# A nanobody against a DUF3037 domain

The nanobody covers a surface made of an alanine-rich helix, the loops on either side of it, and a neighbouring patch of nonpolar residues ending in a short strand. The target is a DUF3037 domain-containing protein from Actinomycetes.

Target sequence: MTRDVYEYAVIRVVPKVERGELINAGVLLYCQPRDYLCARVGLDPVRLRALDPHADVDAVCRALEAYELACGERSGPLAGEPLGGRFRWLTAPRSTIVQTGPVHAGLTTDPDTELARLFDKLVRV

Starting nanobody: QVQLVESGGGLVQPGRSLRLSCAASGYTISISPVAWYRQAPGKQRELVASIFADVLIKYADSVKGRFTISRDNGKNTVYLQMNSLKPEDTAVYYCNVNFGKYWGQGTQVTVSS

Predicted complex (target, then binder):
Amino acid sequence: MTRDVYEYAVIRVVPKVERGELINAGVLLYCQPRDYLCARVGLDPVRLRALDPHADVDAVCRALEAYELACGERSGPLAGEPLGGRFRWLTAPRSTIVQTGPVHAGLTTDPDTELARLFDKLVRV
Amino acid sequence: QVQLVESGGGLVQPGRSLRLSCAASGYTISISPVAWYRQAPGKQRELVASIFADVLIKYADSVKGRFTISRDNGKNTVYLQMNSLKPEDTAVYYCNVNFGKYWGQGTQVTVSS
């Protein structure tokens, strides 16, 4: 099996942007040779409330869900946006409560398996 | 509970303007994708305008240059400014968040001479 280059970023929650404290809550992965873009999200509400006792956990979960939905969006607002373009603006630097970290590169024979591996390694506690 | 309430529709003459509002509760629009759709009688619902992450703004070709989507994060409200209205803009306009996940009940816009 040929190993293909992929790019990924952690999706993170920064409940008070000015404080810079964060938790990892997902992984977004793009593999151009496989025409693959996907995200997996998962929020630990105990960790979020430890950083911000007043956090609206449901609102944060819904914002995280947007990353998963953006990857598969075919007929709505992202119709006609190629997967690489979606990855670039999903990973653009932002000072928002839900944002990505830096983009990293790797090699894989199966981007779907790699996404699961990264999620388990970087998001699960 | 996510609730989206559209307002600002009405009956107007061609060439006039309307501003639609979508007030959200139970949902934070500043961190989420928001779109306006419209549905004319006997037609499928179509995308009119969308905004995601303040940087990806899209318009249907039929409304480019005439309509502007914006939001006020302090009021948790999304707007659609509709200028130079035409009879073909007649439809029920719907607010949508999260790529089709949550919908408002819609507001009627009728453009008639």

All structures and binding effects here are computed and would need testing at the bench. Numbering is sequential along each chain, with no antibody scheme applied. Every mutation is in the nanobody and is made on the current lead, the best design so far.

## CDR1 and CDR3 along the helix

S32L changes a CDR1 serine that only grazes target A63. Computed binding goes up sharply, and this mutant becomes the current lead. Leucine rests against target R62 and A63, while the nanobody's T28 and I31 gain contacts with target D56 and A59. The larger nonpolar side chain probably fills space that serine leaves open.

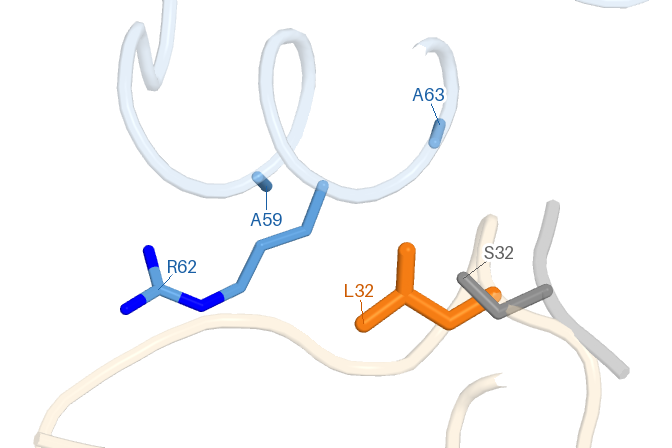
S32L beside target A59, R62 and A63, with the old side chain gray, the new one orange and target residues blue. In every panel, a dashed line is a polar contact in that particular model; a bond that most other predictions lack is treated as absent in the text.

N98H replaces a CDR3 asparagine that hydrogen-bonds to target E65 and the R62 backbone and touches A66 and L69. The mutation is predicted to diminish binding greatly. Histidine keeps the E65 bond but loses the backbone bond, and the new T28 and I31 contacts disappear. Its ring may fit poorly so close to the helix.

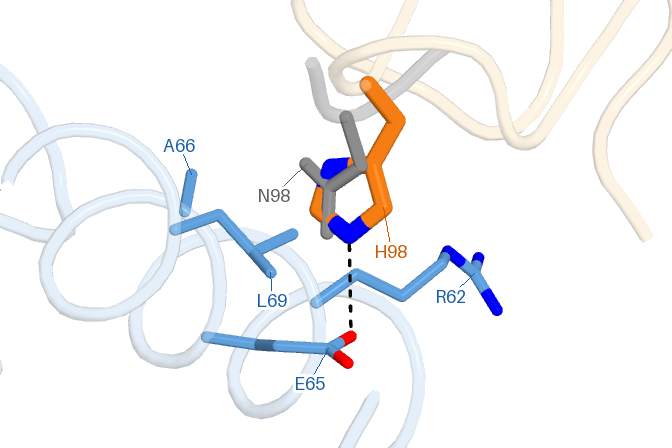
N98H with target R62, E65, A66 and L69.

Next door, F99G removes a ring that touches target A66, L69, A70, E73, P77 and L78. Computed binding goes down steeply, and the mutant has no reliable predicted placement on the target. Phenylalanine likely anchors CDR3 between the helix and the following loop, and glycine offers only flexibility in its place.

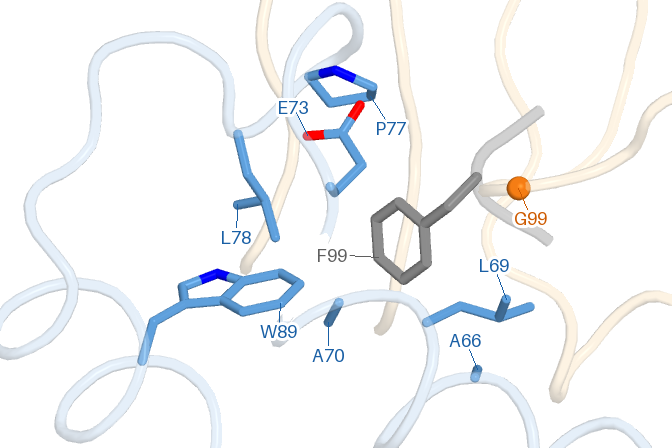
F99G overlaid on the earlier pose, with target A66, L69, A70, E73, P77, L78 and W89.

Back in CDR1, P33A replaces a proline that lies against target A66. This is predicted to boost binding greatly, and the current lead becomes S32L/P33A. Alanine makes no lasting contact, but the nanobody's L32 now reaches A66 and its I29 meets target A59 and V60, while T28 and I31 give up their earlier gains. Removing proline's backbone constraint plausibly lets the loop settle differently.

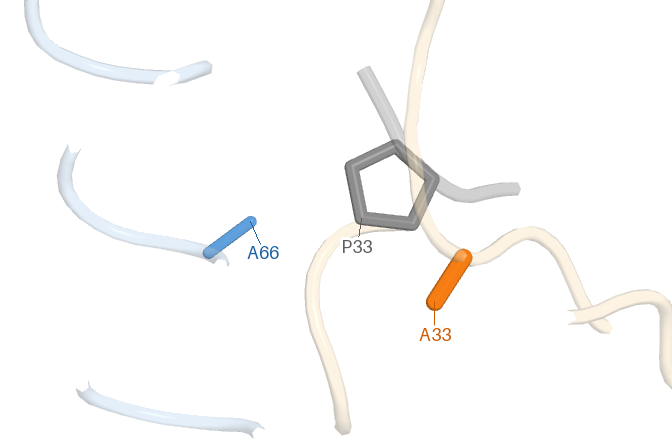
P33A beside target A66.

Y102W alters a CDR3 tyrosine that touches target R62 and hydrogen-bonds to E65. Computed binding holds about level, so the tyrosine stays. Tryptophan keeps the R62 contact without the hydrogen bond, suggesting that either aromatic ring serves here.

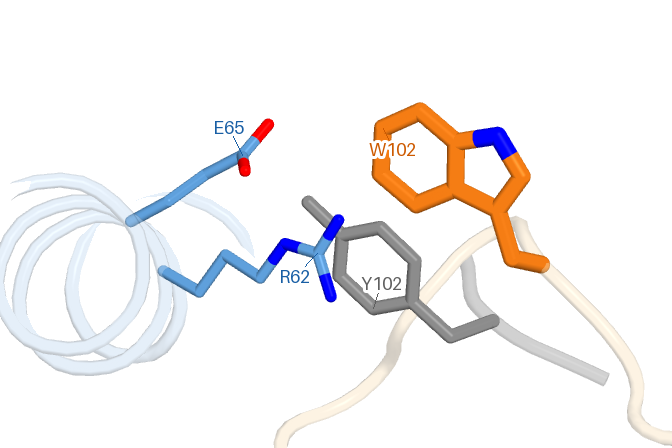
Y102W with target R62 and E65.

## The proline loop and the helix face

K58N changes a CDR2 lysine that forms a salt bridge with target E81, touches P77 and hydrogen-bonds to the P77 and A79 backbones. Computed binding goes down a long way. Asparagine finds no stable partner, and the nanobody shifts on the target. A short, neutral side chain probably cannot replace lysine's reach and charge.

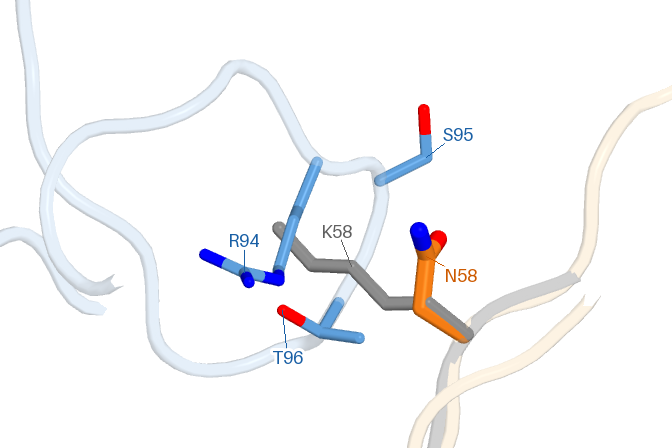
K58N, with the earlier nanobody overlaid on the new pose, near target R94, S95 and T96.

N98I replaces the asparagine that, in the current lead, bonds to the target's R62 backbone and touches A66. It is predicted to diminish binding. Isoleucine touches both residues, but its side chain cannot hydrogen-bond, and the nanobody's Y102 loses its bond to target E65. As with histidine, the site seems to suit asparagine's compact polar shape better.

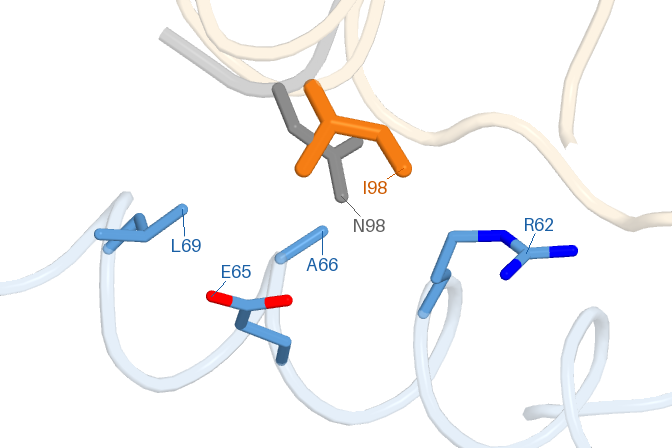
N98I with target R62, E65, A66 and L69.

L32F enlarges the leucine now resting on target A66. Here computed binding goes down markedly. Phenylalanine touches target A63, A66 and Y67, but the nanobody's I29 loses target A59 and V60. Taken with the serine result, this suggests a space that leucine fills well and a rigid ring fills only by displacing the loop.

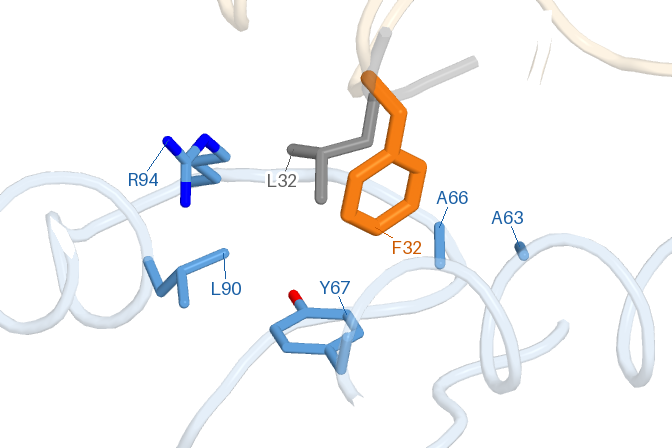
L32F among target A63, A66, Y67, L90 and R94.

## Around the helix and the strand

T28S trims a CDR1 threonine that only brushes target I97. Predicted binding is essentially unchanged, and the mutation is not kept. Serine just skims target D56, so neither side chain appears to contribute much.

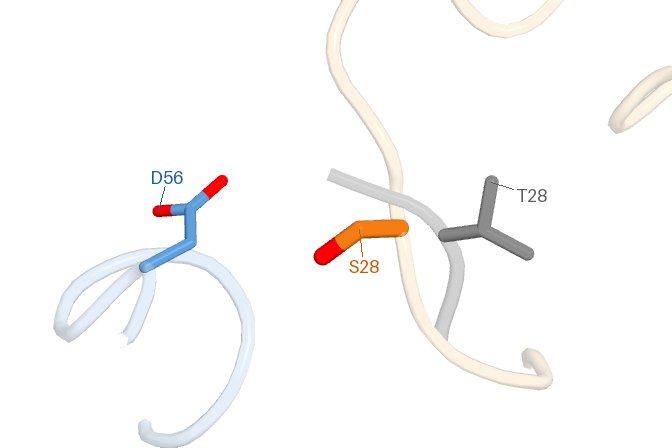
T28S near target D56.

K101S replaces a CDR3 lysine that lies against target E65 and forms a salt bridge with it. Computed binding goes up, making S32L/P33A/K101S the current lead. The backbone of S101 hydrogen-bonds to target R62, the nanobody's Q1 bonds to target D56, and its Y27 reaches target A55 and V60. Some contacts go, including the bond from nanobody N98 to the R62 backbone. The smaller residue may allow a seating that is worth more than the salt bridge.

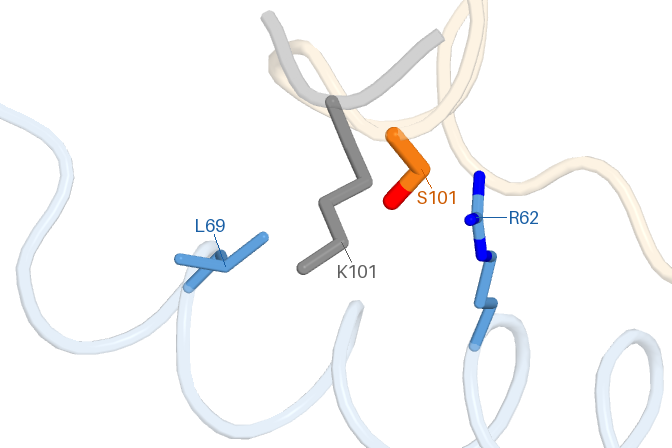
K101S, with the earlier nanobody overlaid on the new pose, near target R62 and L69.

S30G removes a CDR1 side chain from a residue that touches target V98 and hydrogen-bonds to the I97 and V98 backbones. Computed binding barely moves, and serine is retained. Glycine only grazes target A63 and T96, but the nanobody's I29 now makes backbone bonds to I97 and V98, which may compensate.

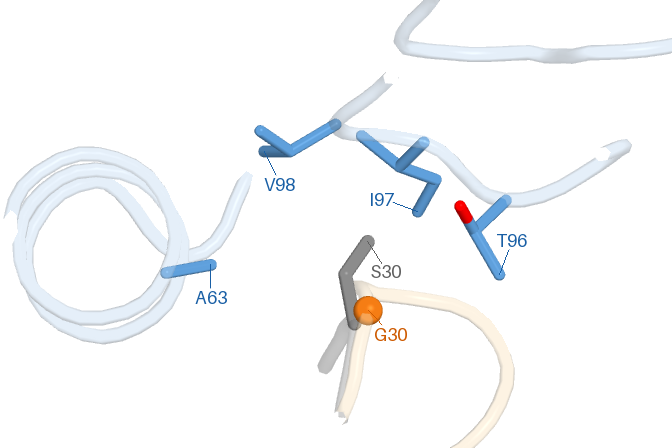
S30G with target A63, T96, I97 and V98.

N98K changes an asparagine whose only steady contact is now target A66. The mutant is predicted to diminish binding severely, and no dependable pose emerges. Lysine may be too long for the site, and its charge may be unwelcome near target R62. Given the histidine and isoleucine results, asparagine seems to matter more than its one remaining contact explains.

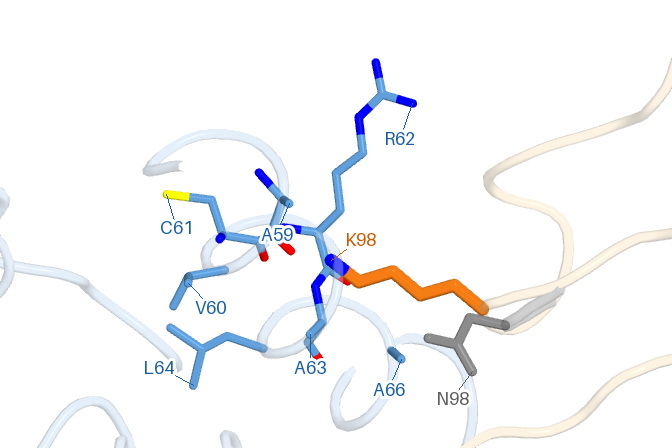
N98K overlaid on the earlier pose, with target residues A59 through L64 and A66.

## CDR2 near E81 and CDR1 at the strand

K58Y puts a ring in place of the lysine that pairs with target E81 and bonds to the P77 and A79 backbones. Computed binding goes down heavily. Tyrosine touches P77 but makes none of those polar interactions, so size alone appears to be no substitute for a positive charge.

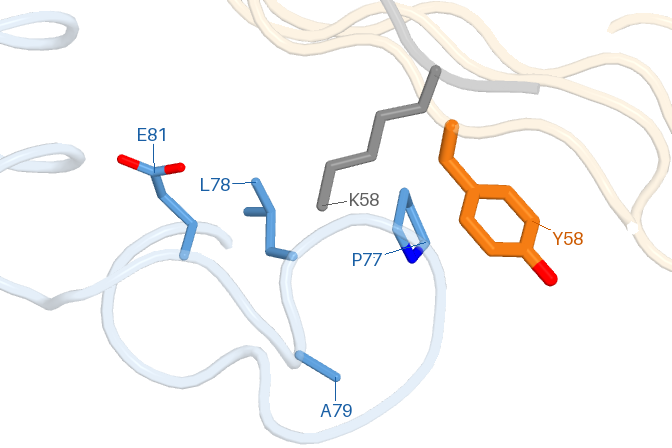
K58Y with target P77, L78, A79 and E81.

L56Y changes a CDR2 leucine lying against target E81 and W89. The predicted effect on binding is negligible, and leucine remains. Tyrosine keeps both contacts and hydrogen-bonds to E81, while the nanobody's K58 loses its salt bridge to that residue. The gain and loss may roughly cancel.

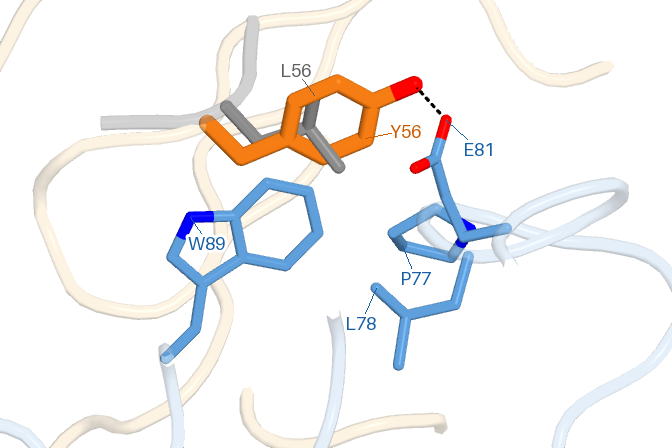
L56Y with target P77, L78, E81 and W89.

S30D adds a negative charge at the serine bonded to the target's I97 and V98 backbones. Computed binding stays about the same, so the current lead stands. Aspartate preserves both bonds and touches target T96 and I97. Along with glycine, this suggests the position accepts several small residues.

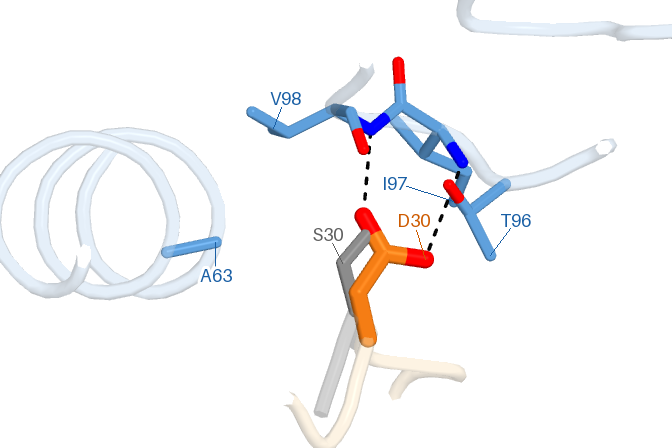
S30D with target A63, T96, I97 and V98.

K58N is tested again, now alongside S101, with the lysine still engaging target P77, A79 and E81. It is predicted to diminish binding, though less drastically than before. Asparagine manages a bond to the P77 backbone but loses A79 and E81, again pointing to the value of lysine's length and charge.

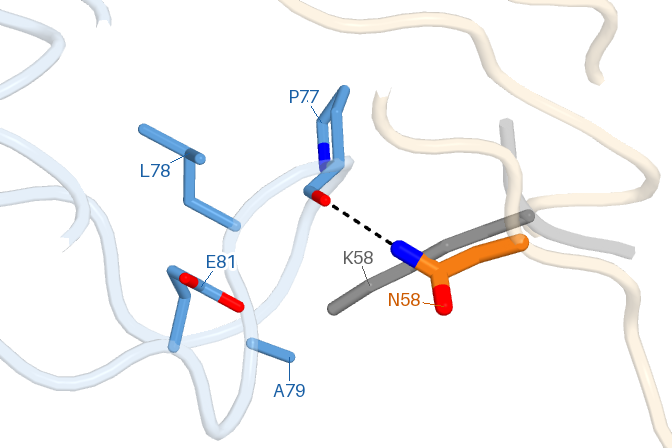
K58N with target P77, L78, A79 and E81.

## What this surface asks of a binder

The best design overall is S32L/P33A/K101S, with computed binding far above that of the starting nanobody and a confidently predicted interface.

Final nanobody: QVQLVESGGGLVQPGRSLRLSCAASGYTISILAVAWYRQAPGKQRELVASIFADVLIKYADSVKGRFTISRDNGKNTVYLQMNSLKPEDTAVYYCNVNFGSYWGQGTQVTVSS

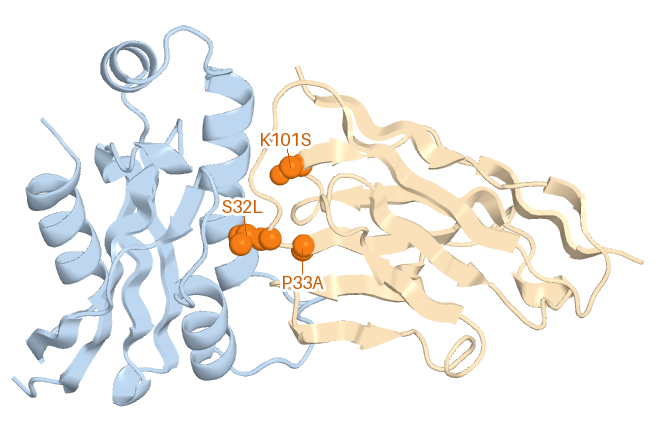
The final complex, with the target pale blue, the nanobody pale orange and the side chains that differ from the start as orange spheres.

The predictions favor an interface carried by all three CDRs. Nanobody F99 supplies a large nonpolar ring between target L69, A70, P77 and L78. Nanobody L32 provides a medium aliphatic side chain against target A66, Y67 and L90, helped by alanine rather than proline at position 33. Nanobody K58 offers a long, positive side chain to target E81 and the nearby backbone. Asparagine is preferred at nanobody position 98, and serine over lysine at 101.

Nanobody Y27 covers target A55, D56, A59, V60 and I97, and nanobody F52 meets target L78, W89 and L90, though neither is tested by mutation. Nanobody positions 28, 30, 56 and 102 tolerate the substitutions tried.

The predictions argue against stripping the ring from 99, placing phenylalanine at 32, trading K58 for asparagine or tyrosine, and putting histidine, isoleucine or lysine at 98.